Changing a nanobody against a plasmid stabilization protein

A lone tryptophan sits on a strand beside the helices that form most of the binding site on this target, a plasmid stabilization protein from Bacteroidota. The structures and outcomes below are predictions, and none has been tested experimentally.

Target sequence: MKYQIIWSDFSDQQLNEIFDYYSKKVNKRTATKIIQKILSEVIILEKTPFAGQIENTLTDRKISYRYLVCNSYKIIYSIIENEQLIRIADIFDTRQNPTKIEREK

Starting nanobody: QVQLQESGGGLVQAGGSLRLSCAASGFTFSDAIMGWYRQAPGKEREFVAWIFLGNVRIYADSVKGRFTISRDNAKNTVYLQMNSLKPEDTAVYYCARQDLGDDDDYIYWGQGTQVTVSS

This is the structural model for those sequences.
Amino acid sequence: MKYQIIWSDFSDQQLNEIFDYYSKKVNKRTATKIIQKILSEVIILEKTPFAGQIENTLTDRKISYRYLVCNSYKIIYSIIENEQLIRIADIFDTRQNPTKIEREK
Amino acid sequence: QVQLQESGGGLVQAGGSLRLSCAASGFTFSDAIMGWYRQAPGKEREFVAWIFLGNVRIYADSVKGRFTISRDNAKNTVYLQMNSLKPEDTAVYYCARQDLGDDDDYIYWGQGTQVTVSS
């Protein structure tokens, strides 16, 4: 059984920001490789939607979130089982902004 | 061997639309990073758009909201829908494929198709 990956507007924006950042900081080649690596990890969820760890800082919300780690990037997602969808909610670099992931408690 | 053939260029008035196509062969299309670059006379070739695995799309700031990249894996074709065209969009548009090889990144280029936007 194969789930479909969908990207929230916010996660799409985060991908574009990652691409722009590395395009300027290094070059477009490096930016492209980083995006491709993230996407290669995300696509694995199509067949293994529960592979990510539970995001403990969001356990008191209506939506159950999970995450994957790709190098320094944390990829936050949720599973919509009744539609066989995986929604990517956020992507960020934990090394550059380790306090950016603020969760309501 | 990689082959990229663009089509759909032409002359259009400002505010108009064009749809570019790029027929591709010689590689596994569905896994490729495909895109568009453009080169205006006397300028360097500049990035326009990439479409990645899973149809993730990334655009240059100058075209965001006006251009849409898409692909049809069954036809091995990538498209660029260009809306709200401006004279500044006048350029030769090149289909591109990025090779993620070991030591050198190659961008494979098509022959280009001319887009001319008259004011």

Residues are numbered sequentially along each chain, not by an antibody scheme. Each variant changes the current lead, the best nanobody so far, and is compared with it.

Q: What does W50V do in CDR2, the second binding loop?

A: It is predicted to be harmless, and the current lead stays. The binder's Trp50 rests against target Phe19, whereas valine only grazes target Thr32. The backbone of binder Leu53 gains a hydrogen bond to target Gln36, which may offset the lost packing.

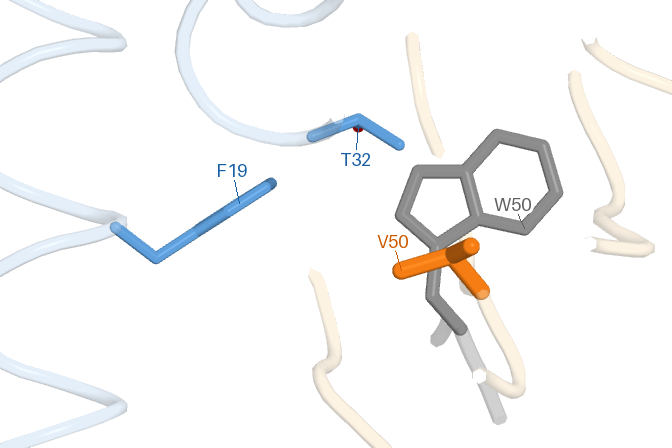
W50V, with the old side chain in gray, the new one in orange, and target Phe19 and Thr32 in blue. Each close-up shows one of several predicted models, with close polar atoms joined by dashes; the description keeps to bonds found in a majority of the models.

Q: How does Q98W in CDR3 fare?

A: Predicted affinity falls, so glutamine stays. Tryptophan keeps the contact with target Thr32 and adds Arg29, but binder Ile33 loses Thr32. The bulky ring may disturb neighboring packing more than the new contacts, here and elsewhere, can repay.

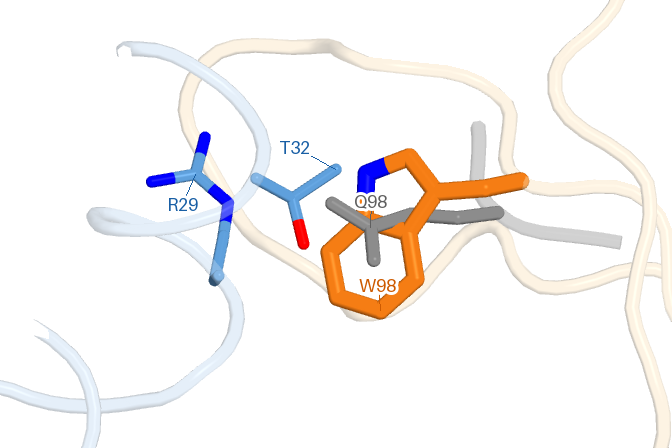
Q98W with target Arg29 and Thr32.

Q: What follows from F52R in CDR2?

A: A large predicted loss rules it out. The binder's Phe52 lies against target Thr32, Ile35 and Leu39, and the arginine variant cannot be placed reliably. This largely nonpolar helix face probably accommodates a charge poorly.

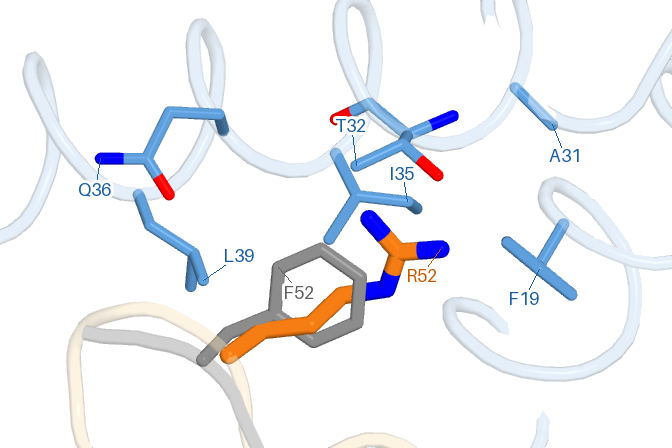
F52R laid onto the earlier design's pose, with target Phe19, Ala31, Thr32, Ile35, Gln36 and Leu39.

Q: What is the effect of I33K in CDR1?

A: It is predicted to impair binding and is dropped. Isoleucine fits against target Thr32 and Gln36, while the pose with lysine is uncertain. A long, charged chain may be a poor substitute for compact packing.

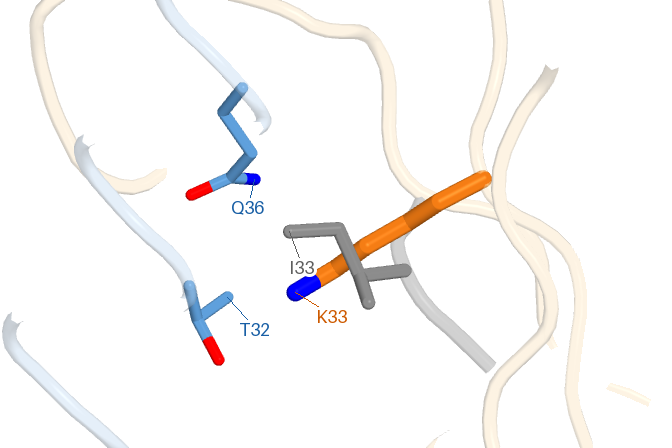
I33K with target Thr32 and Gln36.

Q: What happens with R57K in CDR2?

A: Predicted affinity holds about steady, and arginine stays. Both side chains are positive and only brush target Asn16, so little changes at the interface.

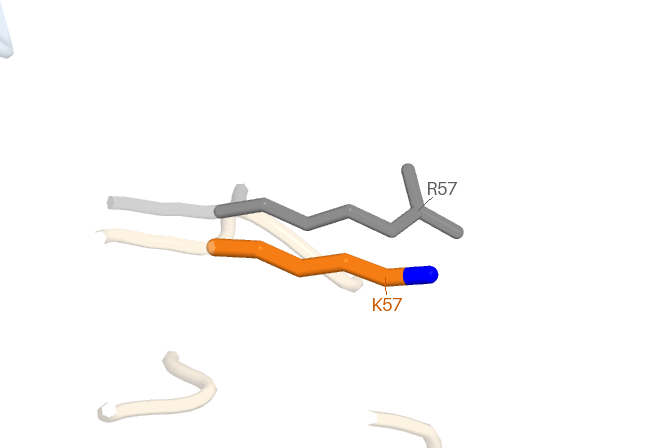
R57K, with no target residue near enough to draw.

Q: How does I33N in CDR1 compare with the current lead?

A: It is predicted to be harmful and is set aside. No reliable pose emerges to show what replaces isoleucine's contacts with target Thr32 and Gln36. Since neutral asparagine and charged lysine both fall short, lost hydrophobic packing is a plausible common cause.

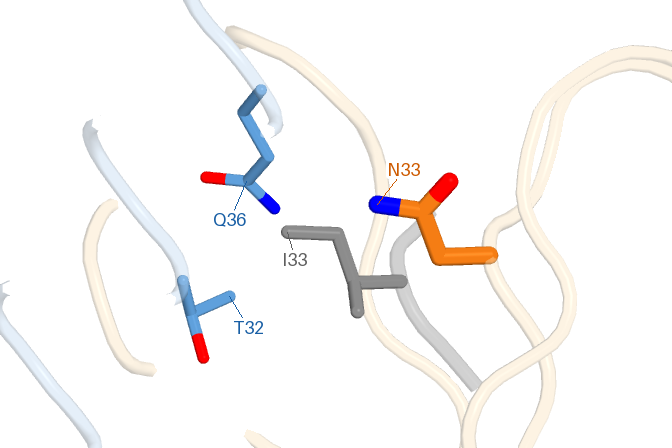
I33N with target Thr32 and Gln36.

Q: What does D104N do in CDR3?

A: It is predicted to be neutral and is not adopted. Aspartate and asparagine both make only glancing contact with target Arg29, suggesting that this negative charge contributes little.

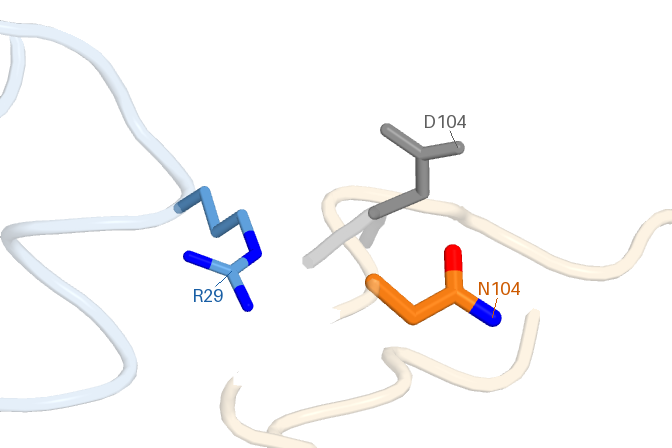
D104N with target Arg29.

Q: What comes of L100Q in CDR3?

A: Predicted binding is about the same, so leucine remains. Its close contact with target Gln36 loosens with glutamine, while the backbone of binder Asp102 gains a possibly compensating hydrogen bond to target Lys33.

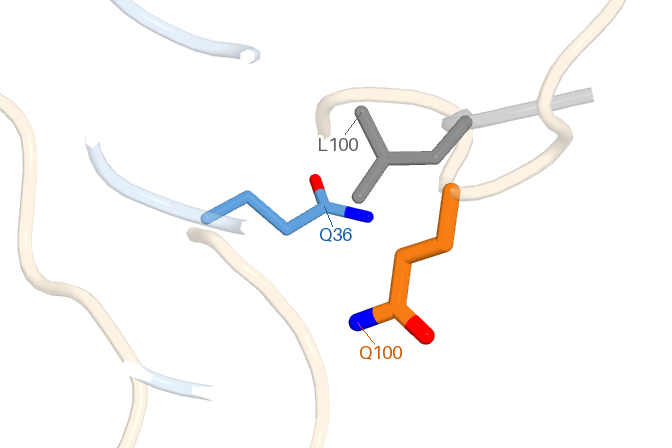
L100Q with target Gln36, the old binder laid onto the new pose.

Q: How does L53I in CDR2 fare?

A: Predicted affinity rises, and this variant becomes the current lead. Isoleucine retains leucine's contacts with target Gln36 and Leu39 and adds a backbone hydrogen bond to Gln36. Binder Gln98 also meets target Arg29 and hydrogen-bonds to its backbone. Branching closer to the main chain may seat the loop better, since the Gln36 bond also appears with W50V without a gain.

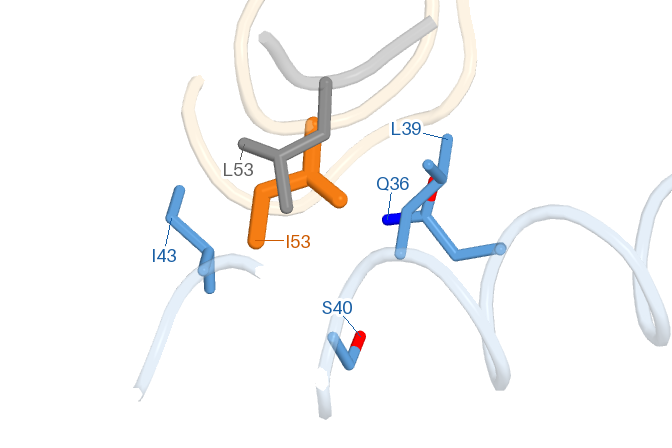
L53I with target Gln36, Leu39, Ser40 and Ile43.

Q: What is the effect of F52M in CDR2?

A: It is predicted to destabilize the complex greatly and is dropped. Methionine keeps target Ile35 and Leu39 but loses Thr32 and Gln36, and binder Ile33, Ile53 and Ile58 also lose packing. New contacts elsewhere do not make up the difference. Hydrophobicity alone seems insufficient without phenylalanine's flat ring.

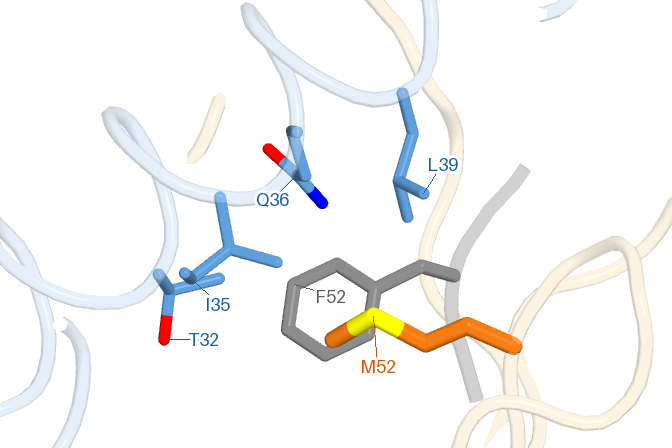
F52M with target Thr32, Ile35, Gln36 and Leu39.

Q: What happens with Y106R in CDR3?

A: It is predicted to improve binding and joins L53I in the current lead. Neither tyrosine nor arginine touches the target consistently. Binder Leu100 gains target Thr32, while binder Gln98 loses its hold on target Arg29. These contacts do not explain the gain.

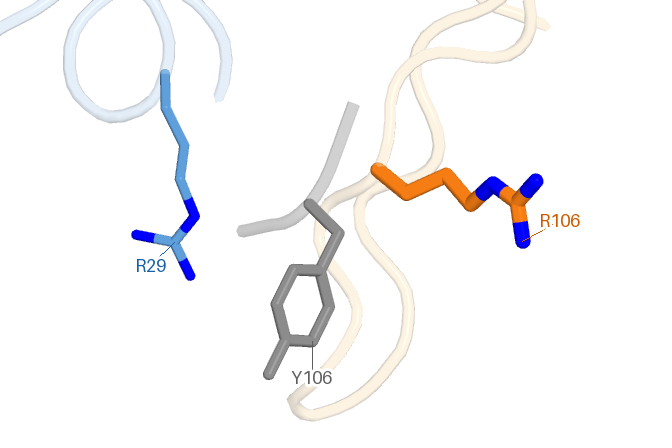
Y106R with target Arg29.

Q: What does I58Y do in CDR2?

A: Predicted affinity falls sharply, so isoleucine stays. Tyrosine keeps the contacts with target Asn16, Phe19 and Ile35 and adds a hydrogen bond to the backbone of target Leu15. However, binder Phe47 and Trp50 both lose target Phe19, suggesting that the larger ring crowds them away.

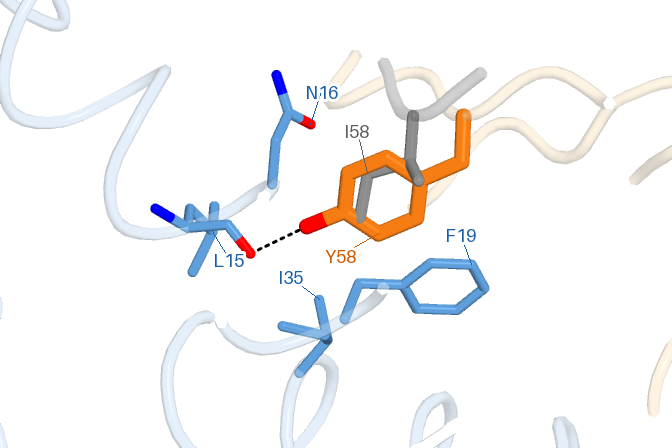
I58Y with target Leu15, Asn16, Phe19 and Ile35.

Q: What follows from V56K in CDR2?

A: It is predicted to be harmless but is not carried forward. Like valine, lysine lies against target Trp7 and Leu39, and it also reaches Leu15 and forms a salt bridge with target Asp12. Its hydrocarbon stem probably stands in for valine, while the cost of shedding water may cancel the bridge's benefit.

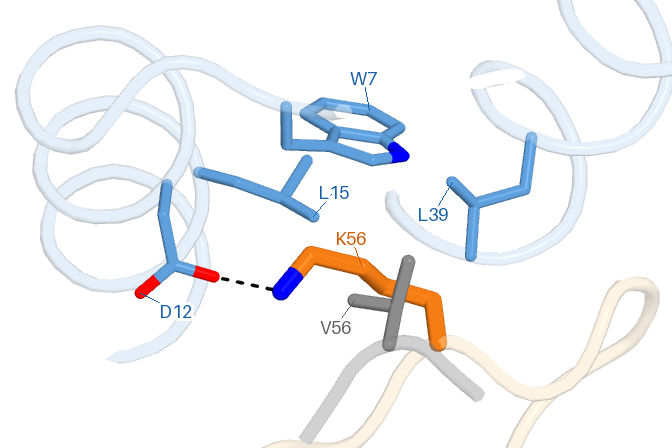
V56K with target Trp7, Asp12, Leu15 and Leu39.

Q: How does F52W in CDR2 fare?

A: It brings a large predicted loss and is rejected. The pose shifts, with the ring leaving target Thr32, Ile35 and Gln36 for Trp7, Val42 and Ile43 while keeping Leu39. Binder Ile33 and Phe47 lose helix contacts too. Tryptophan appears too large for phenylalanine's place.

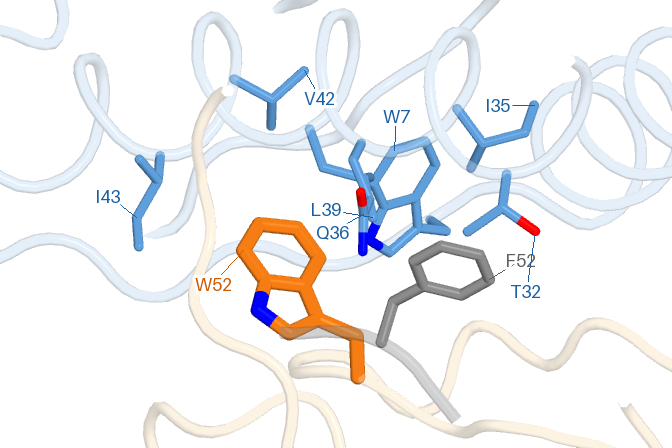
F52W with target Trp7, Thr32, Ile35, Gln36, Leu39, Val42 and Ile43.

Q: What comes of G54L in CDR2?

A: It is predicted to stabilize the complex and enters the current lead. Glycine has no lasting target contact, whereas leucine nestles among target Ile5, Trp7, Val42 and Ile43 and makes a backbone hydrogen bond to Trp7. It probably helps by covering a hydrophobic patch between strand and helix.

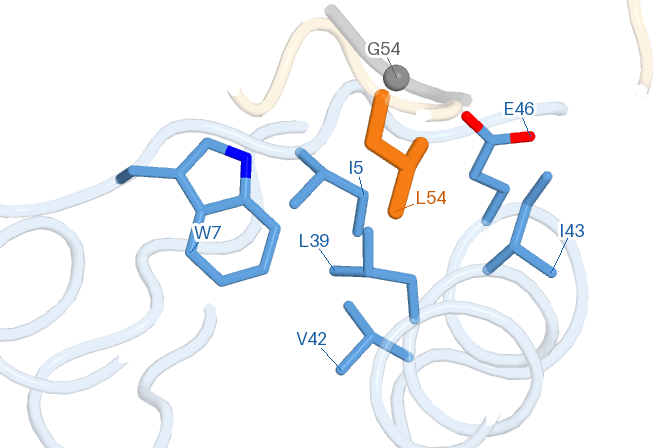
G54L with target Ile5, Trp7, Leu39, Val42, Ile43 and Glu46.

Q: What does Q98E do in CDR3?

A: Predicted affinity is essentially unchanged, and glutamine stays. Both residues merely skim target Arg29 and Thr32, so the new charge forms no salt bridge there. One appears between binder Lys64 and target Asp20, without evident benefit.

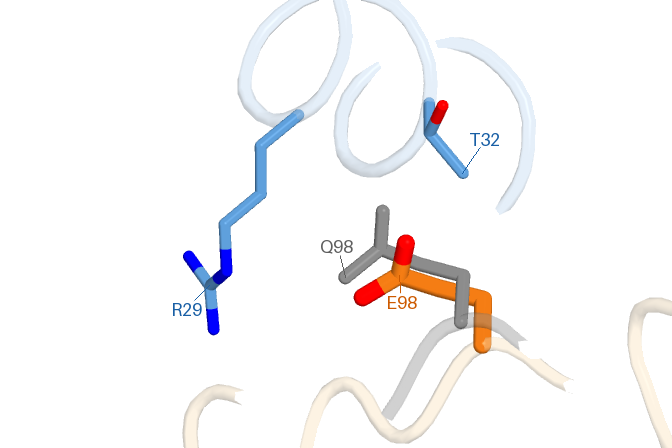
Q98E with target Arg29 and Thr32.

The best design overall is L53I/G54L/Y106R, with a large predicted gain over the start and a confidently modelled interface.

Final sequence: QVQLQESGGGLVQAGGSLRLSCAASGFTFSDAIMGWYRQAPGKEREFVAWIFILNVRIYADSVKGRFTISRDNAKNTVYLQMNSLKPEDTAVYYCARQDLGDDDDRIYWGQGTQVTVSS

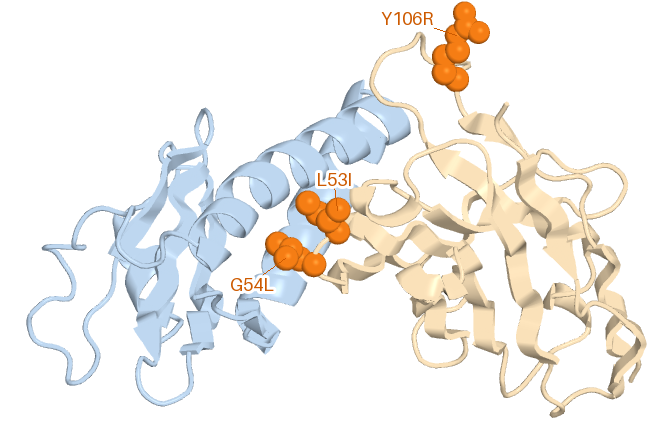
The final complex, with the target in pale blue, the binder in pale orange and side chains that differ from the start as orange spheres.

Against this target, the predictions favor a hydrophobic interface centered on CDR2. Binder position 52 needs phenylalanine against target Thr32, Ile35, Gln36 and Leu39, as the charged, flexible and larger replacements all bring large predicted losses. Beside it, isoleucine at 53 suits target Leu39, and leucine at 54 extends the interface to the patch around target Trp7. Binder Ile33 supplies compact nonpolar packing on target Thr32 and Gln36, while binder Ile58 shares target Phe19 with the nanobody's Trp50 and framework Phe47. Arginine is favored at binder position 106, for unclear reasons.

Binder positions 50, 56, 57, 100 and 104 tolerate the changes tried, and 98 accepts glutamate. The predictions argue against polar side chains at 33, bulky rings at 58 or 98, and trading established packing for an extra hydrogen bond or salt bridge.